# Mutations in a 74-residue minibinder against EthD

Target, the ethyl tert-butyl ether degradation protein EthD from Actinomycetes (possibly one domain of it): MTNTLLALYNQPKDPAAFDRHYEETHSELGLAFPGLQSFSGTHPDLGADGSPAPYYFVAILTFDDEDALSAALASPAGEAAVADLANFAGAGVTLLHGPTTVYK
Binder, the starting design and first incumbent: SSSEELFKEYAYLIKSLKVPPEEQEELARLFQRPNISISQARRLIRMLQKAQKKGLPFEVAIEVVAIILKRYQQ

The predicted pose of the binder on its target:
Amino acid sequence: MTNTLLALYNQPKDPAAFDRHYEETHSELGLAFPGLQSFSGTHPDLGADGSPAPYYFVAILTFDDEDALSAALASPAGEAAVADLANFAGAGVTLLHGPTTVYK
Amino acid sequence: SSSEELFKEYAYLIKSLKVPPEEQEELARLFQRPNISISQARRLIRMLQKAQKKGLPFEVAIEVVAIILKRYQQ
């Protein structure tokens, strides 16, 4: 069953620097994950009342199954990606993972 | 090697991270659930040490280790 890794990034002190590092460096590390099925990200919009979203950026990575996700994190590519988090995600990041049901 | 020698090696590896006792207990529970080899444990601990040195919060590193350890429950 498809497994998803979610990276939920807190609001960084310098959003421009966050985006620049993610685009120029971190995304390349994620693309190197063995068994990666898809990789996308979104900057959540403000709430209807103008309030900020709980997270600044959400990265979404999918894998064919649980073993593929686990193997990717255990690989040299996974090690490099995790180590790189400290270079731009200093405001914090929450990692979630689990099985994915596709409705469409 | 005996299970006593393996346990001592795990205890040594966990202590090398120099994290609070509650985090050491969490790691100990994670390593007990899967039957991992000492070489796999060393790789995971080195990854955590590298992340800690760079300032990655320990709870993020723990979640990564927990995901990786699922491979060793086969």
């Amino acid at each position: 069953m498809t497994n998803t890794l979610l990276a939920l990034y807190n609001q960084p002190k310098d959003p421009a620097a966050f985006d620049r590092h993610y685009e120029e460096t971190h995304s390349e590390l994620g693309l190197a994950f063995p068994g990666l099925q898809s990789f996308s990200g979104t900057h959540p919009d403000l709430g209807a009342d103008g309030s900020p979203a709980p997270y600044y950026f959400v990265a979404i990575l999918t894998f064919d199954d649980e073993d593929a996700l686990s193997a990717a994190l255990a690989s040299p590519a996974g090690e490099a990606a995790v180590a790189d988090l400290a270079n731009f995600a200093g405001a914090g990041v929450t990692l979630l993972h689990g099985p994915t049901t596709v409705y469409k | 090697s005996s299970s006593e020698e393996l346990f001592k090696e795990y205890a040594y590896l966990i202590k090398s991270l120099k994290v609070p006792p509650e985090e050491q207990e969490e790691l100990a529970r994670l390593f007990q659930r899967p039957n991992i080899s000492i070489s796999q444990a060393r790789r995971l601990i080195r990854m955590l040490q590298k992340a800690q040195k760079k300032g990655l919060p320990f709870e993020v590193a723990i979640e990564v280790v927990a995901i990786i350890l699922k491979r060793y429950q086969q």

Every structure and outcome here is a model's computation, and no experiment has tested any of them.

1. Q: Which direction does predicted binding move with A to G at position 51 and V to A at position 64?
A: Nowhere; it is predicted to stay flat, and the starting design remains the incumbent. Position 51, on helix 3, has no lasting contact with the target before or after. On helix 4, A64 still rests against the target's V82, as V64 does. Elsewhere, the binder's K70 loses its salt bridge with the target's E66, while L56 gains contact with A86 and E63 hydrogen-bonds to the backbone of L95. These shifts may roughly cancel.

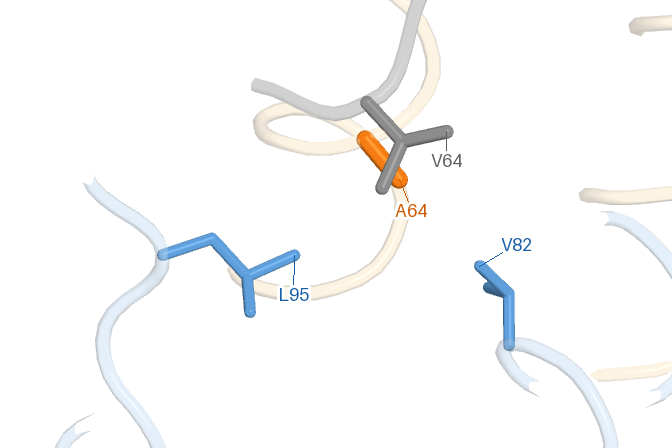
V to A at position 64, with the old side chain gray, the new one orange, and the target's V82 and L95 blue. Here and below, any dashes link polar atoms that lie close in one sampled model; the description keeps to bonds found in a majority of the models.

2. Q: Would E to Q at position 63, together with V to A at position 64, likely compromise the binder's hold on the target?
A: Unlikely; the hold is predicted to tighten, and this variant becomes the incumbent. On helix 4, E63 only grazes the target's L95. Q63 packs against L95, and its side chain hydrogen-bonds to the backbone of V93 and L95. A64 keeps V82. The likely reason is that an uncharged amide can hydrogen-bond here without burying a charge beside nonpolar residues, though the two mutations are not separated.

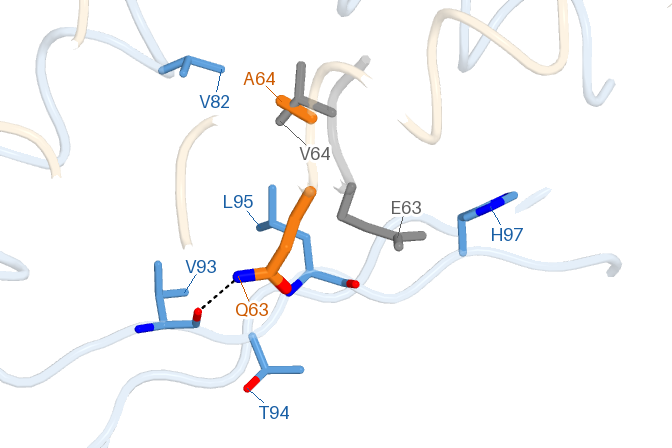
E to Q at position 63 and V to A at position 64, near the target's V82, V93, T94, L95 and H97.

3. Q: Can you tell me whether A to L at position 64 plus R to A at position 71 improves or worsens predicted binding?
A: It worsens it, so the incumbent stays. A64 sits against the target's V82. R71, in the loop after helix 4, forms a salt bridge with D67, hydrogen-bonds to that residue's backbone and packs against S70 and A71. Alanine cannot carry that charge, and leucine is bulkier than alanine; either change could hurt. The model settles on no reliable placement for the new variant, so its contacts cannot be read.

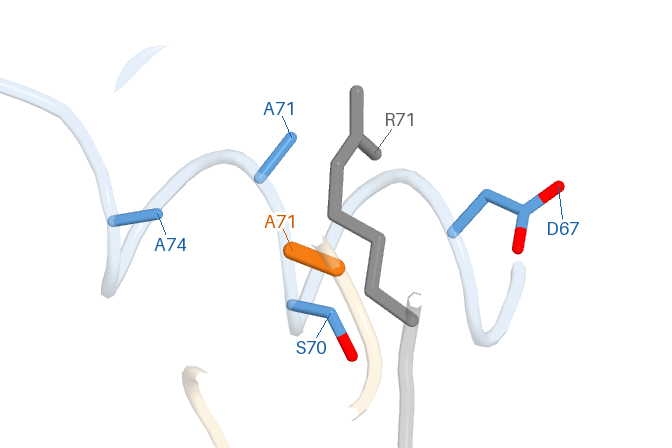
R to A at position 71, near the target's D67, S70, A71 and A74.

4. Q: Which direction does predicted binding move with A to M at position 64?
A: Downward, and by a large margin; the incumbent stays. This is a single mutation, so the result belongs to position 64. A64 packs against the target's V82, and with methionine the model no longer places the binder with confidence. The probable reason is size: valine and alanine are both tolerated here, and methionine is longer than either.

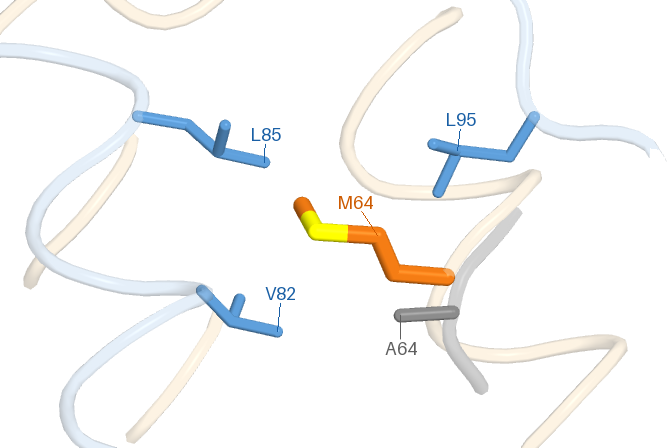
A to M at position 64, near the target's V82, L85 and L95.

5. Q: Would K to S at position 70 likely compromise the hold of the binder on the target?
A: Unlikely; the hold is predicted to tighten, and the serine variant is the new incumbent. In the loop after helix 4, the binder's K70 packs against the target's H97, whereas its S70 merely brushes E66 and H97. The local contact shrinks, so any benefit probably comes from the neighbors: I67 now packs against L95, and the backbone of I68 hydrogen-bonds to the target's own S70.

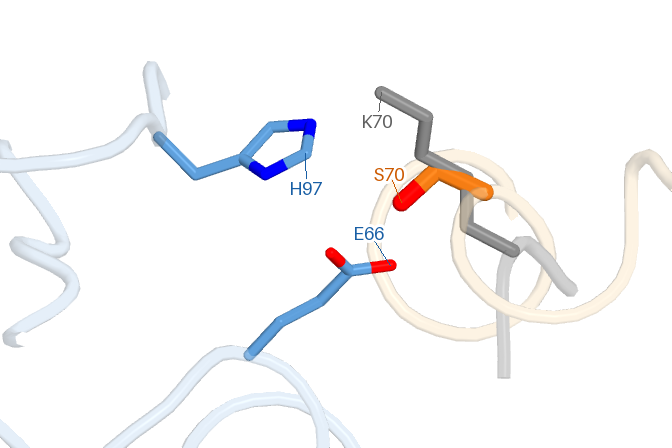
K to S at position 70, near the target's E66 and H97.

6. Q: Can you tell me whether M to E at position 47, K to R at position 54 and S to N at position 70 improve or worsen predicted binding?
A: They worsen it greatly, and the incumbent stays. On helix 3, M47 packs against the target's E79, and K54 lightly touches A83, A86 and N87. The binder's S70 skims E66 and H97. No trustworthy placement emerges for the variant. One plausible culprit is E47, which would set a negative charge near the negative E79, but the three mutations arrive together and none can be singled out.

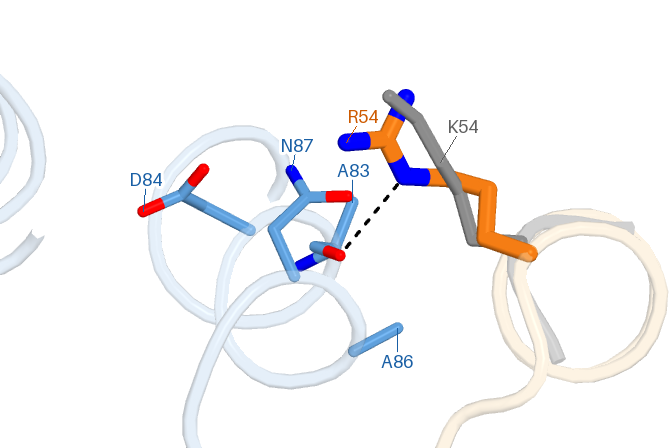
K to R at position 54, near the target's A83, D84, A86 and N87.

7. Q: Which direction does predicted binding move with Q to K at position 63 and R to K at position 71?
A: Sharply downward; the incumbent stays. Q63 hydrogen-bonds through its side chain to the backbone of the target's V93 and L95, and packs against L95. R71 holds a salt bridge with D67 and packs against E66, D67 and S70. The model is unsure where the new variant sits. Lysine keeps the charge at 71 but introduces one at 63, which makes 63 the likelier problem, though this pair cannot prove it.

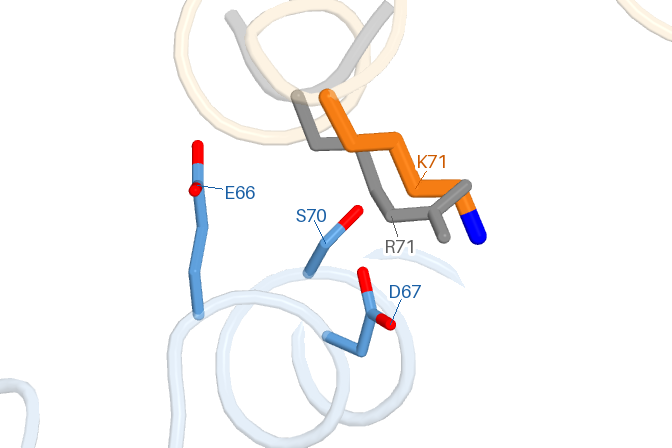
R to K at position 71, near the target's E66, D67 and S70.

8. Q: Would Q to K at position 40, M to L at position 47 and R to P at position 71 likely compromise the binder's hold?
A: Unlikely; the hold is predicted to tighten, and the triple variant becomes the incumbent. Position 40, on helix 3, lacks a stable target contact either way. L47 packs against the target's E79 just as M47 does. P71 gives up the salt bridge with D67 but still packs against E66 and S70. That salt bridge therefore seems dispensable in this setting. Which mutation brings the gain remains open.

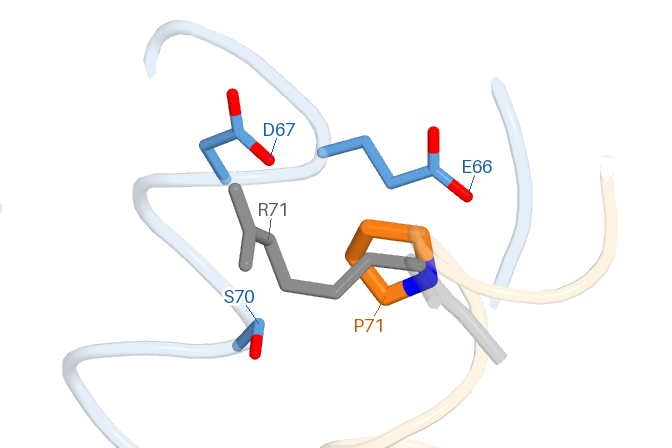
R to P at position 71, near the target's E66, D67 and S70.

9. Q: Can you tell me whether L to I at position 56, A to R at position 64 and P to T at position 71 improve or worsen predicted binding?
A: They worsen it by a wide margin, and the incumbent stays. In the loop before helix 4, L56 packs against the target's V82, L85 and A86; I56 reaches only A83. R64 packs against E79 and V82 and hydrogen-bonds to the backbone of L73. T71 keeps E66 and S70 and adds a hydrogen bond to S70. Meanwhile L47 and K50 lose their packing on helix 3's side of the interface. Bulky R64 may disturb it, but the mutations are not separated.

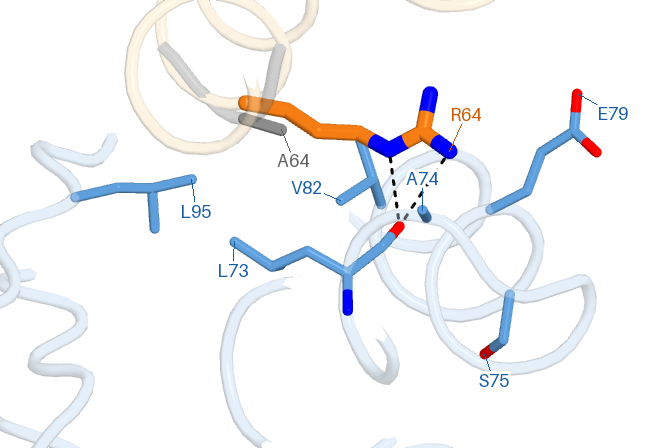
A to R at position 64, near the target's L73, A74, S75, E79, V82 and L95.

10. Q: Which direction does predicted binding move with Q to H at position 63?
A: Far downward; the incumbent stays. Here position 63 changes alone, so the loss is its own. Q63 packs against the target's L95 and hydrogen-bonds to the backbone of V93 and L95. With histidine, the model offers no dependable placement. The likely reason is that a bulky aromatic ring is a poor substitute for glutamine's slender amide.

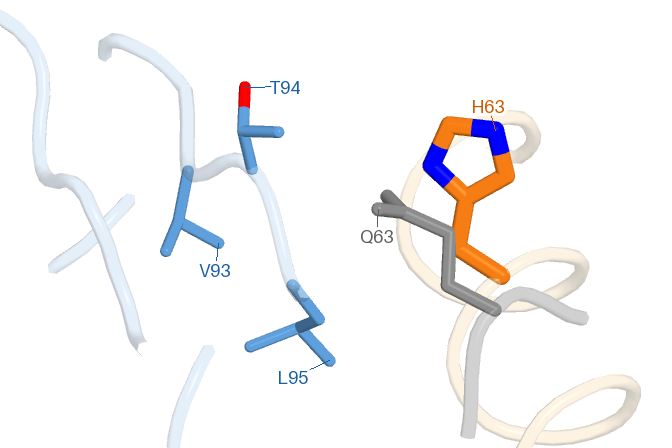
Q to H at position 63, near the target's V93, T94 and L95.

11. Q: Would E to R at position 4, along with V to I at position 60, likely compromise the hold on the target?
A: Unlikely; the hold is predicted to tighten, and this variant takes over as the incumbent. Position 4 lies in a loop and has no enduring target contact with either residue. On helix 4, I60 packs against the target's V93, as V60 does. Isoleucine is slightly larger and equally nonpolar, which may help beside a valine, but the contacts do not divide the credit.

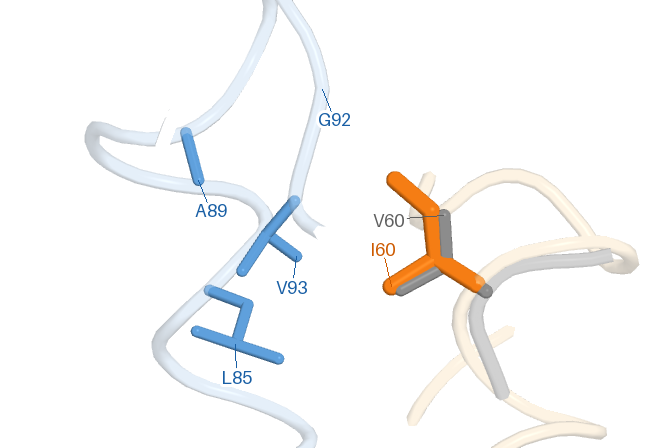
V to I at position 60, near the target's L85, A89, G92 and V93.

12. Q: Can you tell me whether I to T at position 60 and Q to R at position 63 improve or worsen predicted binding?
A: They worsen it severely, and the incumbent stays. I60 packs against the target's V93; T60 just skims G92 and V93. Q63's hydrogen bonds and packing vanish, and R63 makes no stable contact. The binder shifts on the target: K40 and R43 gain salt bridges with E79, while L47, K50 and K54 lose packing. The new salt bridges apparently do not repay the lost nonpolar contact and hydrogen bonds.

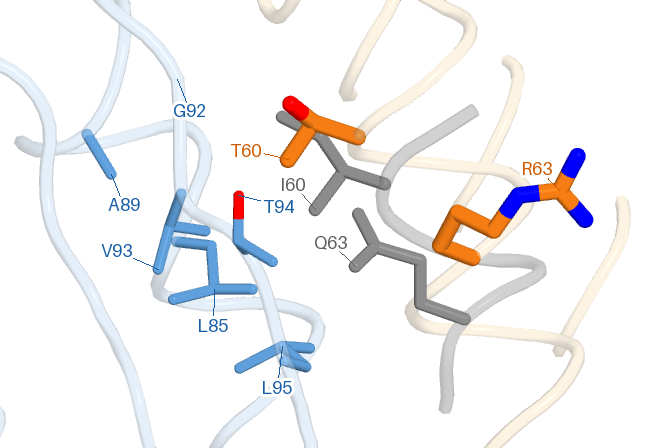
I to T at position 60 and Q to R at position 63, near the target's L85, A89, G92, V93, T94 and L95.

13. Q: Which direction does predicted binding move with Q to K at position 24?
A: Downward; the incumbent stays. Position 24 is on helix 2, away from the target, and neither Q24 nor K24 makes a steady contact. The contacts do not explain this loss.

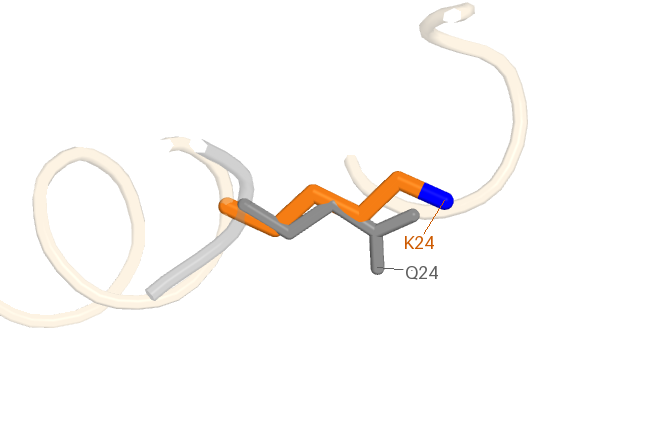
Q to K at position 24, with no target residue close enough to draw.

14. Q: Would F to R at position 7 and I to A at position 68 likely compromise the binder's hold?
A: Unlikely; the hold is predicted to tighten, and the pair forms the new incumbent. Position 7, in a loop, has no sustained target contact before or after. On helix 4, A68 keeps its backbone hydrogen bond to the target's S70 and its packing on L73, but leaves A74. K40 and R43 now pack against A74, and K40 hydrogen-bonds to S70. The smaller alanine may make room for them, though K54 and A64 lose contacts and the mutations remain unseparated.

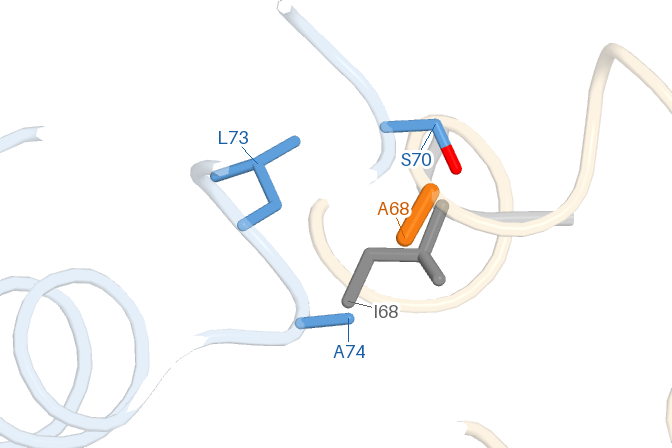
I to A at position 68, near the target's S70, L73 and A74.

15. Q: Can you tell me whether R to Q at position 46 and A to E at position 51 improve or worsen predicted binding?
A: They worsen it heavily, and the incumbent stays. Both positions are on helix 3, where R46 lightly touches the target's E79 and A51 lightly touches V82. The model cannot place the new variant reliably. Glutamine removes a positive charge near E79, and glutamate brings a negative one near nonpolar V82; either could contribute.

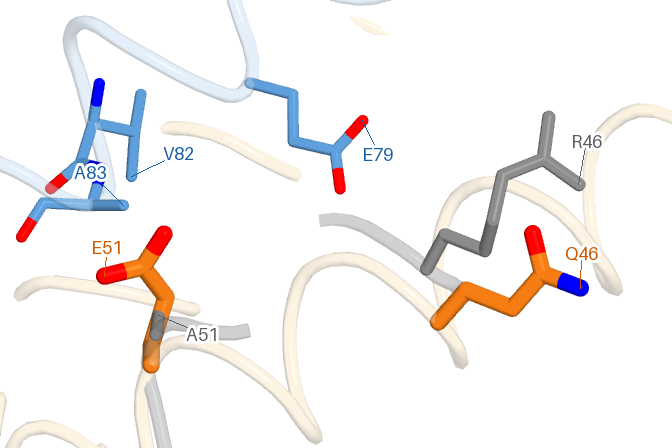
A to E at position 51 and R to Q at position 46, near the target's E79, V82 and A83.

16. Q: Which direction does predicted binding move with R to A at position 43?
A: Upward; the alanine variant becomes the incumbent. On helix 3, R43 packs against the target's A74 and P76, while A43 keeps only A74, and K40 also loses its packing there. Fewer contacts accompany a better prediction, so the contacts alone do not explain it. Perhaps a small nonpolar side chain simply suits A74 better than a long charged one.

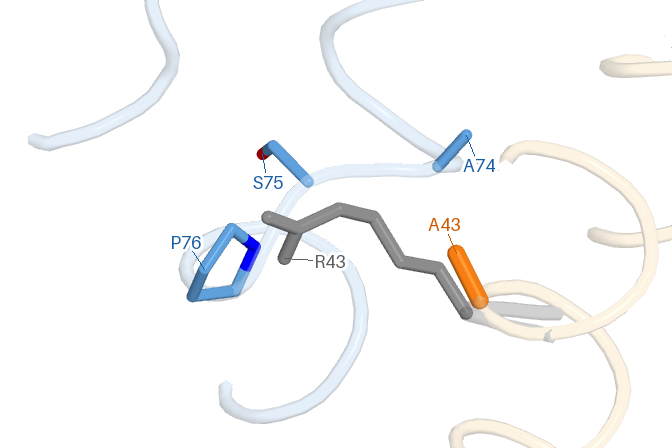
R to A at position 43, near the target's A74, S75 and P76.

17. Q: Would A to R at position 43 with Q to L at position 73 likely compromise the hold on the target?
A: Yes, it is predicted to weaken, and the incumbent stays. R43 packs against the target's A74, S75 and P76 and forms a salt bridge with E79. Near the binder's end, Q73 brushes E66 and H97, but L73 has no firm contact. Restoring arginine at 43 again coincides with a poorer prediction despite its added contacts, although L73 may share the blame.

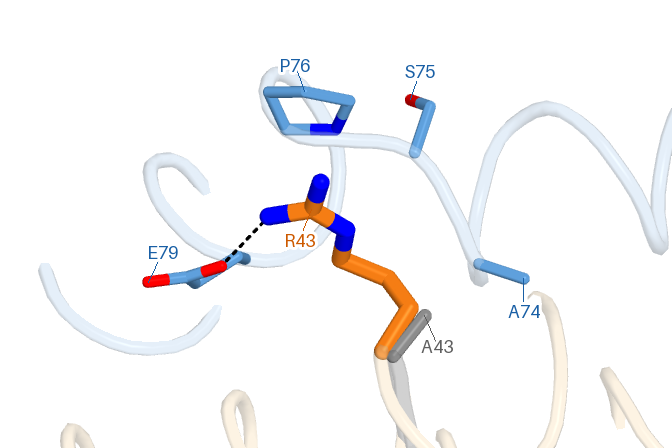
A to R at position 43, near the target's A74, S75, P76 and E79.

18. Q: Can you tell me whether L to H at position 47 improves or worsens predicted binding?
A: It worsens it drastically, and the incumbent stays. L47 packs against the target's E79 and V82. H47 leaves V82, packs against A74, S75 and E79, and hydrogen-bonds to the backbone of A74 and S75. A43 loses A74, and K50 loses its salt bridge with E79. Polar histidine is probably a poor replacement for leucine's nonpolar contact with V82.

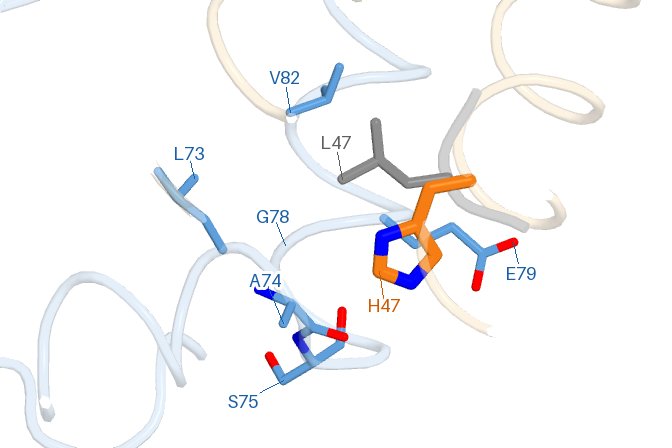
L to H at position 47, near the target's L73, A74, S75, G78, E79 and V82.

19. Q: Which direction does predicted binding move with A to L at position 43, R to N at position 46 and K to Q at position 54?
A: Downward; the incumbent stays. All three positions are on helix 3, and their own contacts hardly change: L43 packs against the target's A74, N46 grazes E79, and Q54 grazes A83, A86 and N87. Elsewhere, K50 loses its salt bridge with E79 and A68 loses L73. Removing two positive charges near an acidic residue may matter, but the mutations are not separated.

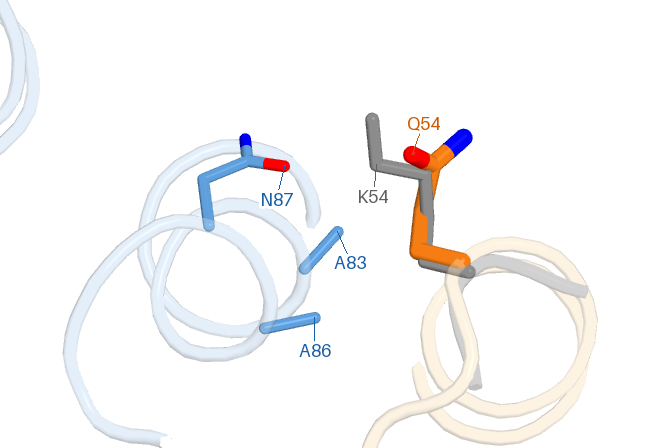
K to Q at position 54, near the target's A83, A86 and N87.

The best design overall is the variant with alanine at position 43, predicted to bind far better than the starting design: SSSRELRKEYAYLIKSLKVPPEEQEELARLFQRPNISISKARALIRLLQKAQKKGLPFEIAIQAVAIALSPYQQ

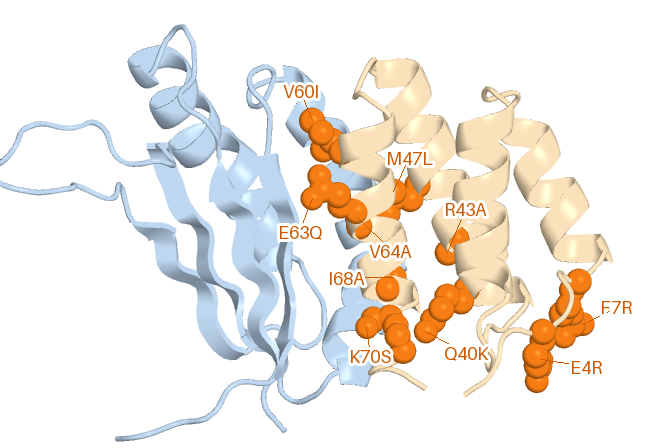
The whole final complex, with the target pale blue, the binder pale orange, and side chains that differ from the start shown as orange spheres.

What does this target want from a binder? The predictions favor nonpolar side chains on two helices. On helix 4, I60 packs against V93 and I67 against L69, L73, L95 and H97. On helix 3, L47 covers E79 and V82; histidine there is predicted to be costly by itself. L56, in the loop between, covers V82, L85 and A86.

Position 63 favors glutamine, whose side chain hydrogen-bonds to the backbone of V93 and L95. Histidine alone fails badly in the predictions, and lysine and arginine do so in company with other mutations. Position 64 favors a small residue: methionine alone is predicted to be far worse, and leucine and arginine appear only in losing combinations. Alanine also beats arginine at 43, and serine beats lysine at 70. Alanine at 68 belongs to a favorable pair.

K50 is the charge worth keeping, since it pairs with E79, though no variant tests it directly. What should a designer avoid? Bulk at 64, charge at 63, and the assumption that more contacts mean better binding, which arginine at 43 contradicts. Even a position away from the target, such as 24, can affect the prediction.